# Fitting a nanobody to Ruminococcus thioredoxin

A tryptophan sits just ahead of the active-site cysteines of thioredoxin from Ruminococcus, offering a binder its broad aromatic ring. Our binder is a nanobody, numbered sequentially along its chain.

Target sequence: MAVKHLTKENFAQELQVPGKHAVVDFYADWCGPCQGMKPILEELSEECPEVAFYKVNVDEQQALAVQFGISSIPTFCFFDGGALVQTVIGAQPKAQLVRVMEGCWMG

Starting nanobody: QVQLQESGGGLVEAGGSLRLSCLGSGLDEKIEDVGWFRQAPGKEREFVASISGSGGKTNYADSVKGRFTISRDNAKNTVYLQMSSLKPEDTAVYYCAGLMDGYELVWGQGTQVTVSS

The two are predicted to dock like this:
């Protein structure tokens, strides 16, 4: 619900906002590990209202996947004010994503 | 290093059948989840069908349900797309994409399917 779909048309407007903390989930519908992460991201989006959560379907947004060099899915990219500050490859436990988010923006 | 290779495309009359293969090659690497996609001239690539690494879960685009069947032979590291009741609108280059070792996304080069009316 709160995890918004990014496209090549809205990517910059959504992410390039000073002070904005964002997590982007690059996924595909046919990717089993990606589907397992969906409820986790929905929970985090509700629990962390100060963080914007997004998803990019790599089959629909091939240009974005190429732009960010996505060769593995799921891939989670963490942004601070539009700057990519961390990338995590592969399905993760919820607690691990929380730890990564805390490390990205506490600095 | 790891590659996917499609085969089995060709020219077929409407109502006919073809079987496409997606072969994973590379030392000791196994193809897991696989999706088949197609791209007709002037159109964007669209999803056709997918199959999980175990073979227990399949999904199909509405436009191909009942006509296409996806299956796999893990001993041969190969995924198949059996296409039946083919229509001219199924004409496209067909691609397979797969997860290798559970996460690495690899695409094949594509195989042409042409369905004549």
């Amino acid at each position: 619900m709160a995890v918004k779909h990014l496209t090549k048309e809205n990517f910059a407007q959504e992410l390039q906002v000073p002070g904005k903390h964002a997590v982007v989930d690059f996924y595909a519908d046919w990717c089993g590990p990606c589907q397992g992460m969906k409820p986790i991201l929905e929970e985090l989006s509700e629990e962390c209202p100060e963080v914007a959560f997004y998803k990019v379907n790599v089959d629909e947004q091939q240009a974005l996947a190429v732009q960010f060099g996505i060769s593995s899915i799921p891939t989670f990219c963490f942004f601070d004010g539009g700057a990519l500050v961390q990338t995590v490859i592969g399905a993760q436990p919820k607690a691990q994503l929380v730890r990564v988010m805390e490390g990205c923006w506490m600095g | 290093q790891v590659q996917l290779q499609e085969s089995g495309g060709g020219l077929v009359e409407a109502g006919g059948s073809l079987r496409l293969s997606c072969l994973g090659s590379g030392l000791d690497e196994k193809i897991e989840d696989v999706g088949w996609f197609r791209q007709a001239p002037g159109k964007e690539r669209e999803f056709v069908a997918s199959i999980s690494g175990s073979g227990g879960k399949t999904n199909y685009a509405d436009s191909v349900k009942g006509r296409f069947t996806i299956s796999r032979d893990n001993a041969k590291n190969t995924v198949y797309l059996q296409m039946s009741s083919l229509k001219p609108e199924d004409t496209a280059v067909y691609y397979c994409a797969g997860l290798m070792d559970g996460y690495e996304l690899v695409w094949g080069q594509g195989t042409q399917v042409t369905v004549s009316s």

Every structure and outcome here is computed, with effects judged at the predicted interface rather than measured.

At the start, the nanobody surrounds the target's Trp30 with Asp33 (CDR1), Phe37 (framework), Ser50 (CDR2), and Ala97, Leu99 and Leu105 (CDR3). Its Tyr103 and Leu105 form backbone hydrogen bonds with the target's Ile73 and Ser71, respectively. Each candidate changes the current lead, the best design so far, and is compared with it.

## D33V

Q: What happens when Asp33 in CDR1 becomes valine?

A: Predicted affinity decreases. The aspartate rests against the target's Trp30 and hydrogen-bonds to the backbone of Gly32. Valine's side chain cannot make that bond, a plausible cause, though the candidate has no reliable pose to inspect.

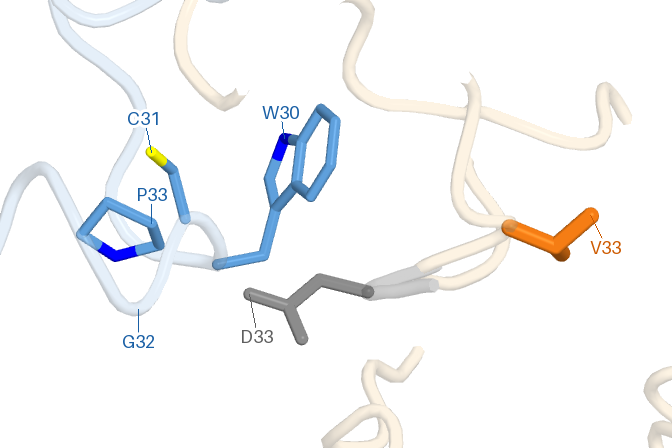
D33V laid onto the earlier pose near target Trp30 and Gly32, with the old side chain gray, the new one orange and target residues blue. Here and below, any dashes link polar atoms that lie close in one sampled model; only those that persist from model to model count as bonds in the text.

## G35F+L105S

Q: How does G35F in CDR1 fare alongside L105S in CDR3?

A: The pair underperforms in silico, and its placement is uncertain. Gly35 only grazes the target's Trp30, while Leu105 packs against it. Phenylalanine may crowd the ring, or serine may cover too little of it.

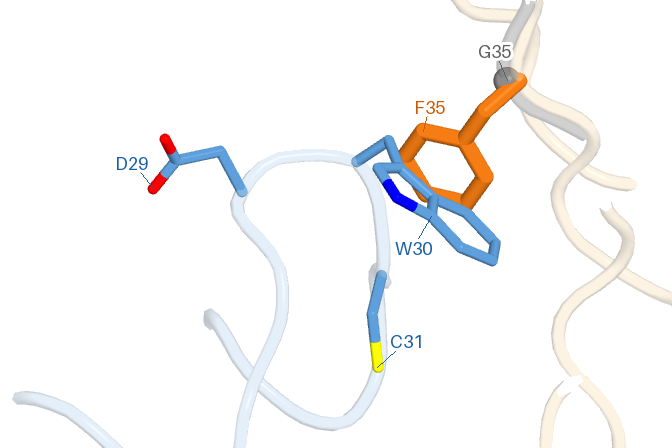
G35F laid onto the earlier pose, with target Asp29, Trp30 and Cys31.

## S50D+E104D

Q: Suppose Ser50 in CDR2 and Glu104 in CDR3 both become aspartate?

A: Computed binding goes down, with no dependable pose. Ser50 lies against the target's Trp30, where a charge could be costly to bury. Glu104 merely brushes target Ser71 and Ser72, but its share cannot be separated.

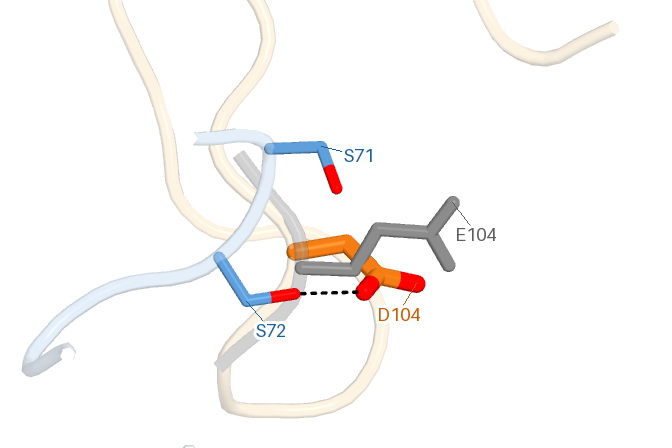
E104D beside target Ser71 and Ser72.

## L105I

Q: Does it matter if Leu105 in CDR3 becomes its isomer, isoleucine?

A: It brings a large predicted gain and is carried forward. The backbone hydrogen bond to target Ser71 stays, while packing shifts from Trp30 to Ser71, Ser72 and Ile73. Isoleucine branches closer to the backbone and favors extended conformations, which may suit pairing with this target loop. Elsewhere, the nanobody's Arg45 trades its hydrogen bond to target Gln62 for one involving backbone.

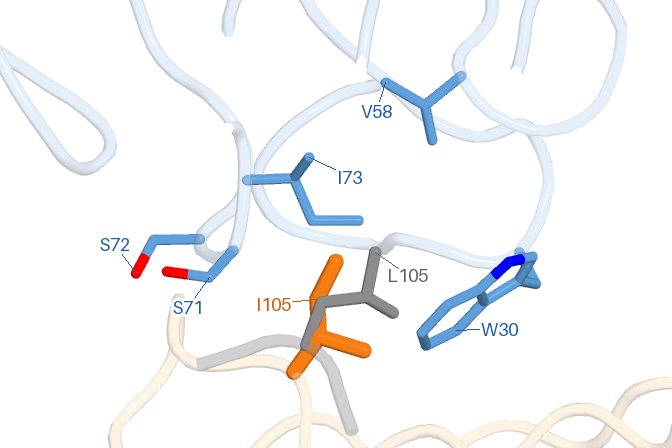
L105I among target Trp30, Ser71, Ser72 and Ile73.

## Y103W

Q: What about a larger ring in CDR3, with Y103W?

A: This is expected to reduce affinity. Tryptophan keeps tyrosine's backbone bond to target Ile73 and its packing on Ile89, and adds contact with Ser72. The contacts leave the loss unexplained; touching more does not guarantee fitting better.

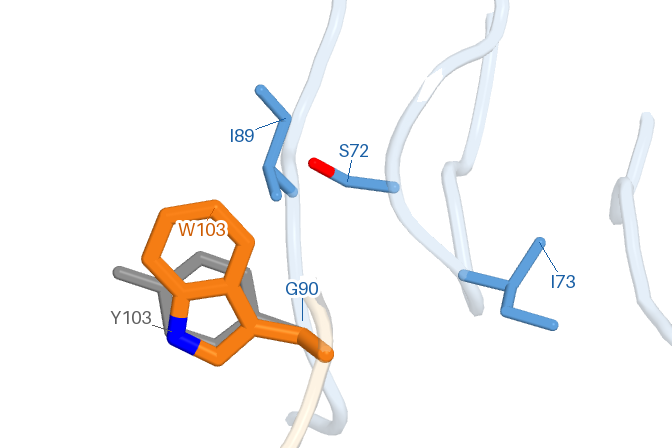
Y103W with target Ser72, Ile73, Ile89 and Gly90.

## L99M+I105K

Q: What follows from L99M+I105K, both in CDR3?

A: Predicted affinity decreases sharply, and no trustworthy pose emerges. Leu99 fits against the target's Trp30, Cys31 and Ile73, and Ile105 against the stretch from Ser71 to Ile73. Flexible methionine and charged lysine may each be poor replacements for branched hydrocarbon here.

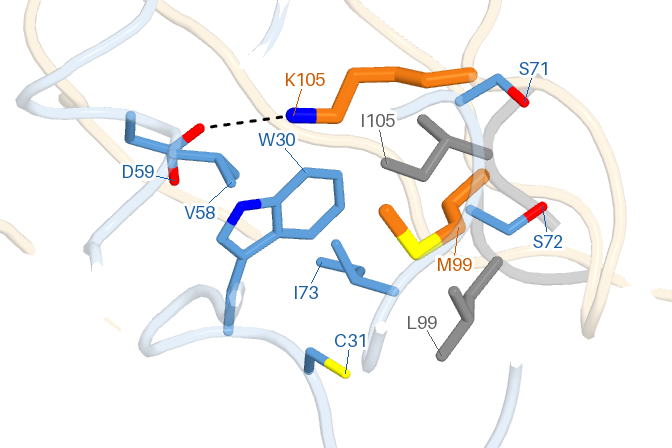
L99M+I105K with target Trp30, Cys31 and Ser71 through Ile73.

## V34N+G102L

Q: And V34N in CDR1 together with G102L in CDR3?

A: The result is a predicted loss. Position 34 stays at the fringe of the target's Trp30, while position 102 trades faint contact with Pro33 and Ile73 for faint contact with Ser72. The nanobody's Tyr103 moves from target Ile89 to Pro33 and Gly90. The loop seems to resettle, but neither change can be singled out.

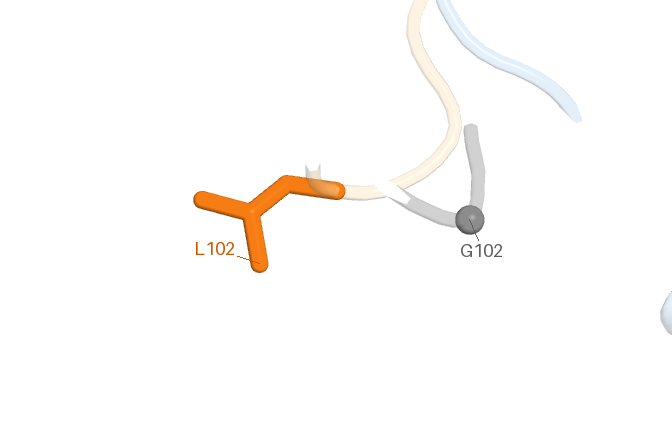
G102L with the old binder laid onto the new pose and no target residue close enough to draw.

## G55S+M100L

Q: What do G55S in CDR2 and M100L in CDR3 do?

A: Together they outperform the current lead in silico, and both are kept. Neither position touches the target consistently, before or after, so contacts give no explanation. Less flexible residues might steady the loops, though that is conjecture.

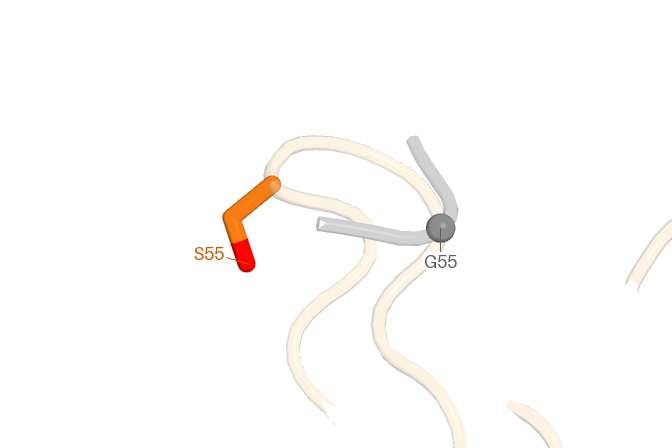
G55S with the old binder laid onto the new pose and no target residue within drawing range.

## G98P

Q: How does proline do in place of Gly98 in CDR3?

A: Computed binding goes down steeply, leaving no credible pose. Gly98 hardly meets the target's Trp30, but its nanobody neighbors Ala97 and Leu99 both pack there. Proline restricts the backbone and removes an amide hydrogen, which could misplace them.

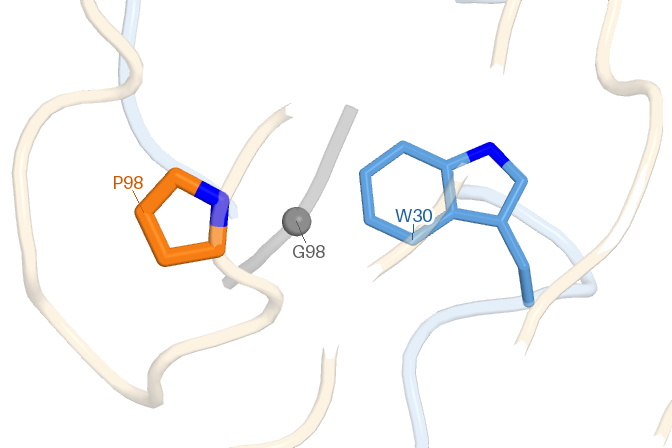
G98P beside target Trp30.

## G102K

Q: What if Gly102 in CDR3 becomes lysine?

A: Predicted affinity decreases. Like glycine, lysine only skims the target's Pro33 and Ile73, so contacts do not account for it. Perhaps the loop prefers glycine's backbone freedom, which would also fit the earlier candidate carrying leucine here.

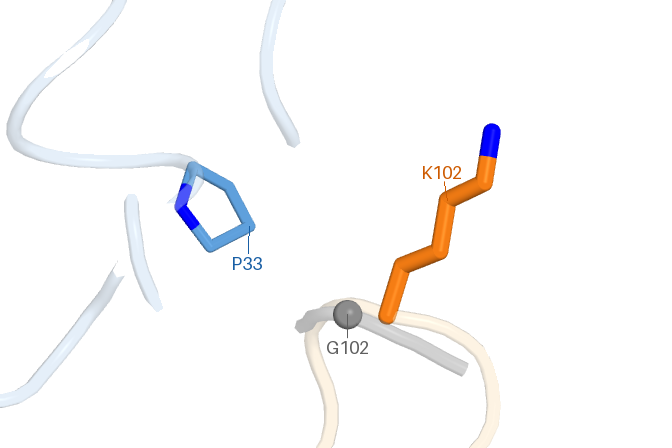
G102K near target Pro33.

## S50M

Q: What comes of making Ser50 in CDR2 a methionine?

A: A large predicted loss. Both residues pack on the target's Trp30, and a hydrophobic side chain might seem a natural partner for that ring. The likely difficulty is space, since methionine is much longer than serine.

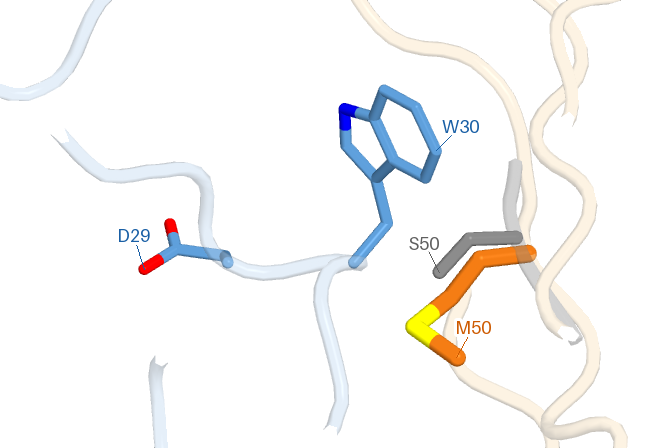
S50M with target Asp29 and Trp30.

## S54I+I105L

Q: What if S54I in CDR2 accompanies a return to leucine in CDR3, I105L?

A: The candidate badly underperforms in silico and cannot be placed with confidence. Ser54 has no lasting target contact, whereas Ile105 in the current lead packs on target Trp30, Ser71 and Ile73. The earlier single change makes the reversal a suspect, although S54I may contribute.

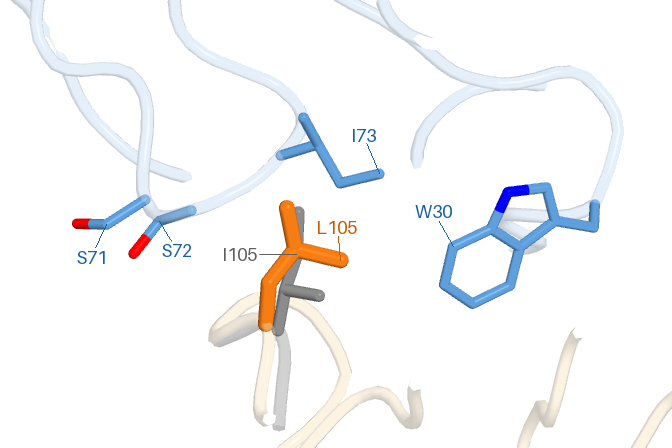
I105L with target Trp30 and Ser71 through Ile73.

## D33Q+G35P

Q: How does CDR1 respond to D33Q+G35P?

A: Computed binding goes down. Both new residues pack on the target's Trp30, but Asp33's hydrogen bond to target Gly32 disappears, and the nanobody's Ser50 and Ala97 lose their packing on the ring. The new contacts apparently fail to repay those given up.

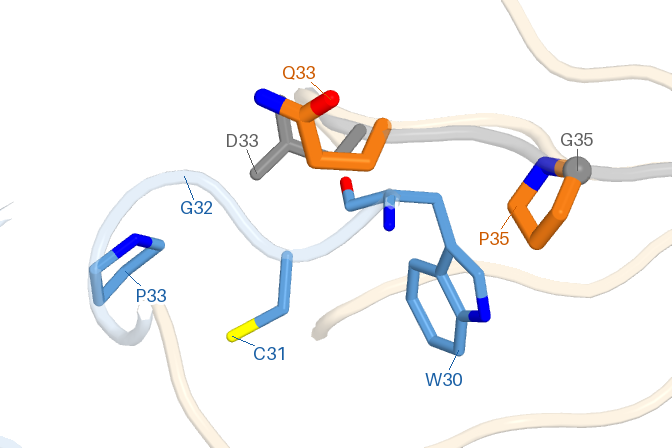
D33Q+G35P with target Trp30 through Pro33.

## G98T+G102L

Q: What happens when G98T+G102L replaces both of these CDR3 glycines?

A: The pair is expected to reduce affinity. Thr98 remains marginal to the target's Trp30, while Leu102 now packs on Pro33. Lost backbone freedom at either position might outweigh that added contact.

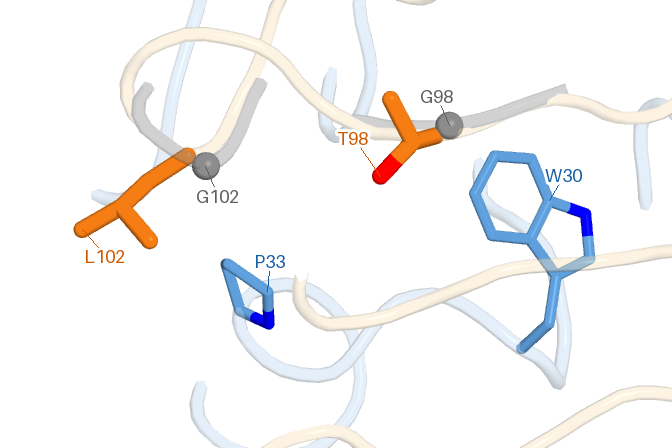
G98T+G102L with target Trp30 and Pro33.

## D33R+G98N

Q: Where does D33R in CDR1 take us when joined by G98N in CDR3?

A: To a large predicted loss, without a reliable pose. Arginine cannot accept a hydrogen bond from the target's Gly32 backbone as Asp33 can, and asparagine adds bulk where Gly98 grazes target Trp30. Either could be responsible.

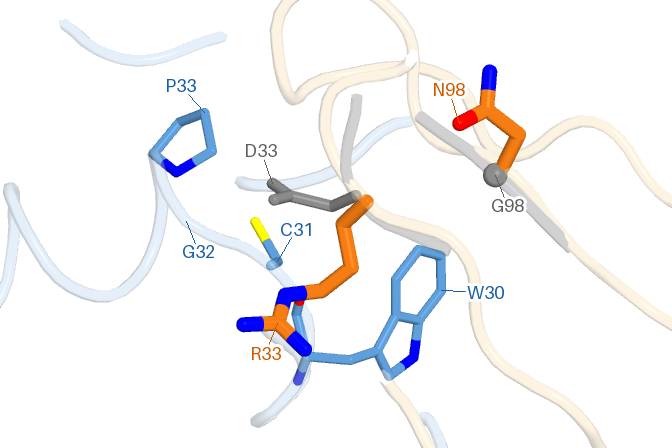
D33R+G98N laid onto the earlier pose, with target Trp30 through Pro33.

## A97K

Q: What is the effect of lysine in place of Ala97, at the base of CDR3?

A: Predicted affinity decreases greatly. Lysine still packs on the target's Trp30 and even forms a salt bridge with Asp59. Fitting a long, charged side chain into alanine's space, and stripping away its water, probably costs more than the bridge returns.

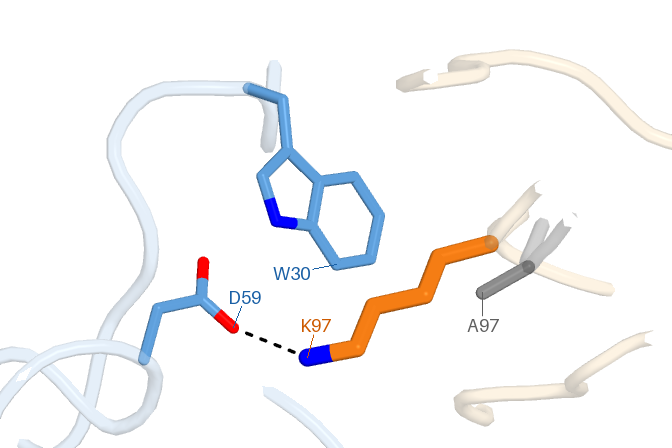
A97K with target Trp30 and Asp59.

## S50H

Q: How does histidine fare at position 50 in CDR2?

A: It underperforms serine in silico. His50 keeps the packing on target Trp30 and adds a hydrogen bond to its backbone. However, the nanobody's Ala97 loses contact with Trp30, and Phe37 with target Asp59. As with methionine, extra bulk seems to disturb the fit.

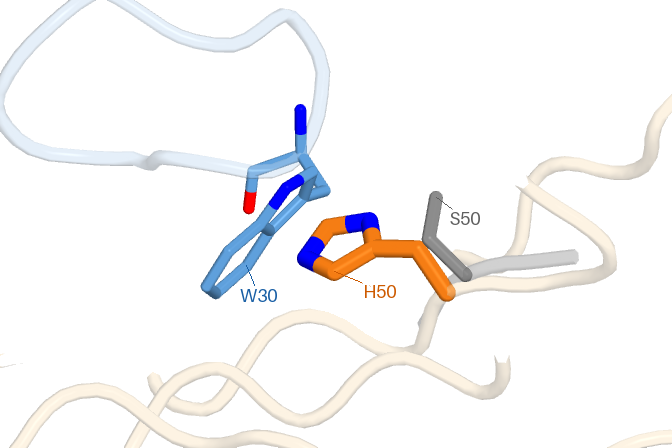
S50H beside target Trp30.

## E32I

Q: What if Glu32 in CDR1 becomes isoleucine?

A: Computed binding goes up, and this candidate becomes the current lead. Glutamate has no stable target contact, but isoleucine packs on target Pro33, whose nonpolar ring suits a hydrocarbon partner. The nanobody's Tyr103 also gains packing on target Pro33, Ile73 and Gly90, suggesting that the two loops close around the proline together.

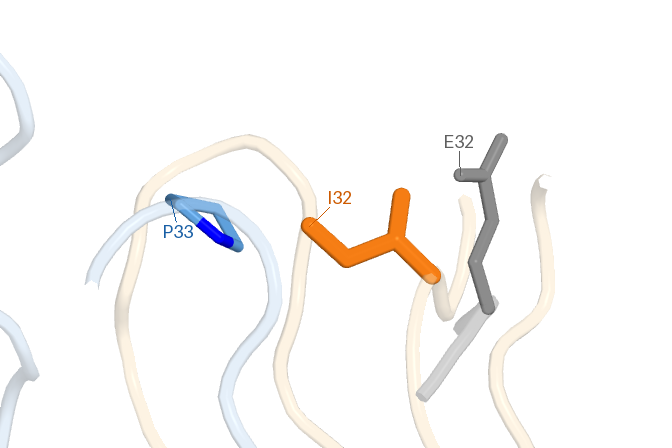
E32I beside target Pro33.

## D101S+E104R

Q: What does exchanging acidic residues in CDR3, through D101S+E104R, produce?

A: It is expected to enhance affinity, and both changes stay. Position 101 still has no persistent target contact, and position 104 still just brushes target Ser71 and Ser72. No new contact explains the gain. A less negative loop may help, but neither change is tested alone.

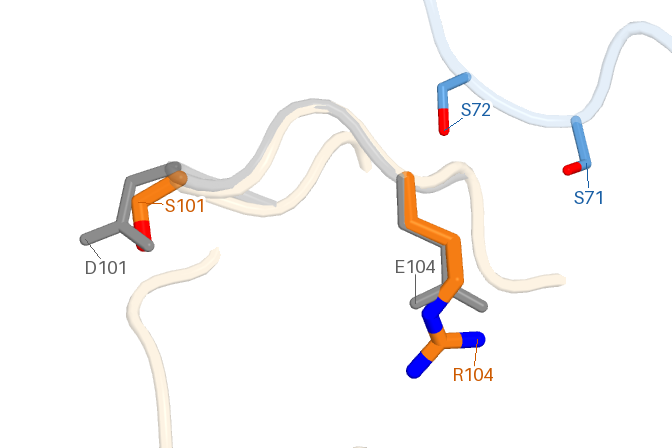
D101S+E104R with target Ser71 and Ser72.

## The resulting nanobody

The best design carries E32I+G55S+M100L+D101S+E104R+L105I. It has a confidently modelled interface and far outperforms the start in silico.

Final sequence: QVQLQESGGGLVEAGGSLRLSCLGSGLDEKIIDVGWFRQAPGKEREFVASISGSSGKTNYADSVKGRFTISRDNAKNTVYLQMSSLKPEDTAVYYCAGLLSGYRIVWGQGTQVTVSS

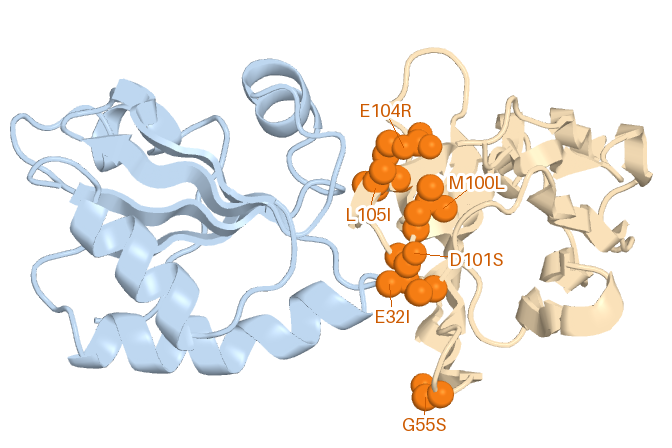
The final complex, with the target pale blue, the binder pale orange and side chains that differ from the start as orange spheres.

## What this target wants

The predictions favor a close fit around the target's Trp30. The nanobody supplies aromatic Phe37 and Phe47, branched Leu99 and Ile105, and small Ser50 and Ala97. Its Asp33 also packs there, and its short acidic side chain hydrogen-bonds to the target's Gly32 backbone. At the edge, the binder's Arg45 keeps a backbone hydrogen bond with target Gln62.

Along the target loop from Ser71 to Ile73, they favor backbone pairing through binder positions 103 and 105, with tyrosine over tryptophan at 103 and isoleucine over leucine at 105. The target's Pro33 suits nonpolar cover, supplied by the binder's Ile32, Leu99 and Tyr103. G55S+M100L and D101S+E104R are favored as pairs, for reasons the contacts do not reveal.

The predictions argue against bulk at binder positions 50 and 97, even when it brings a hydrogen bond or salt bridge, and against replacing Asp33. They also favor keeping the binder's Gly98 and Gly102, and more tentatively Gly35, which changes only alongside another residue.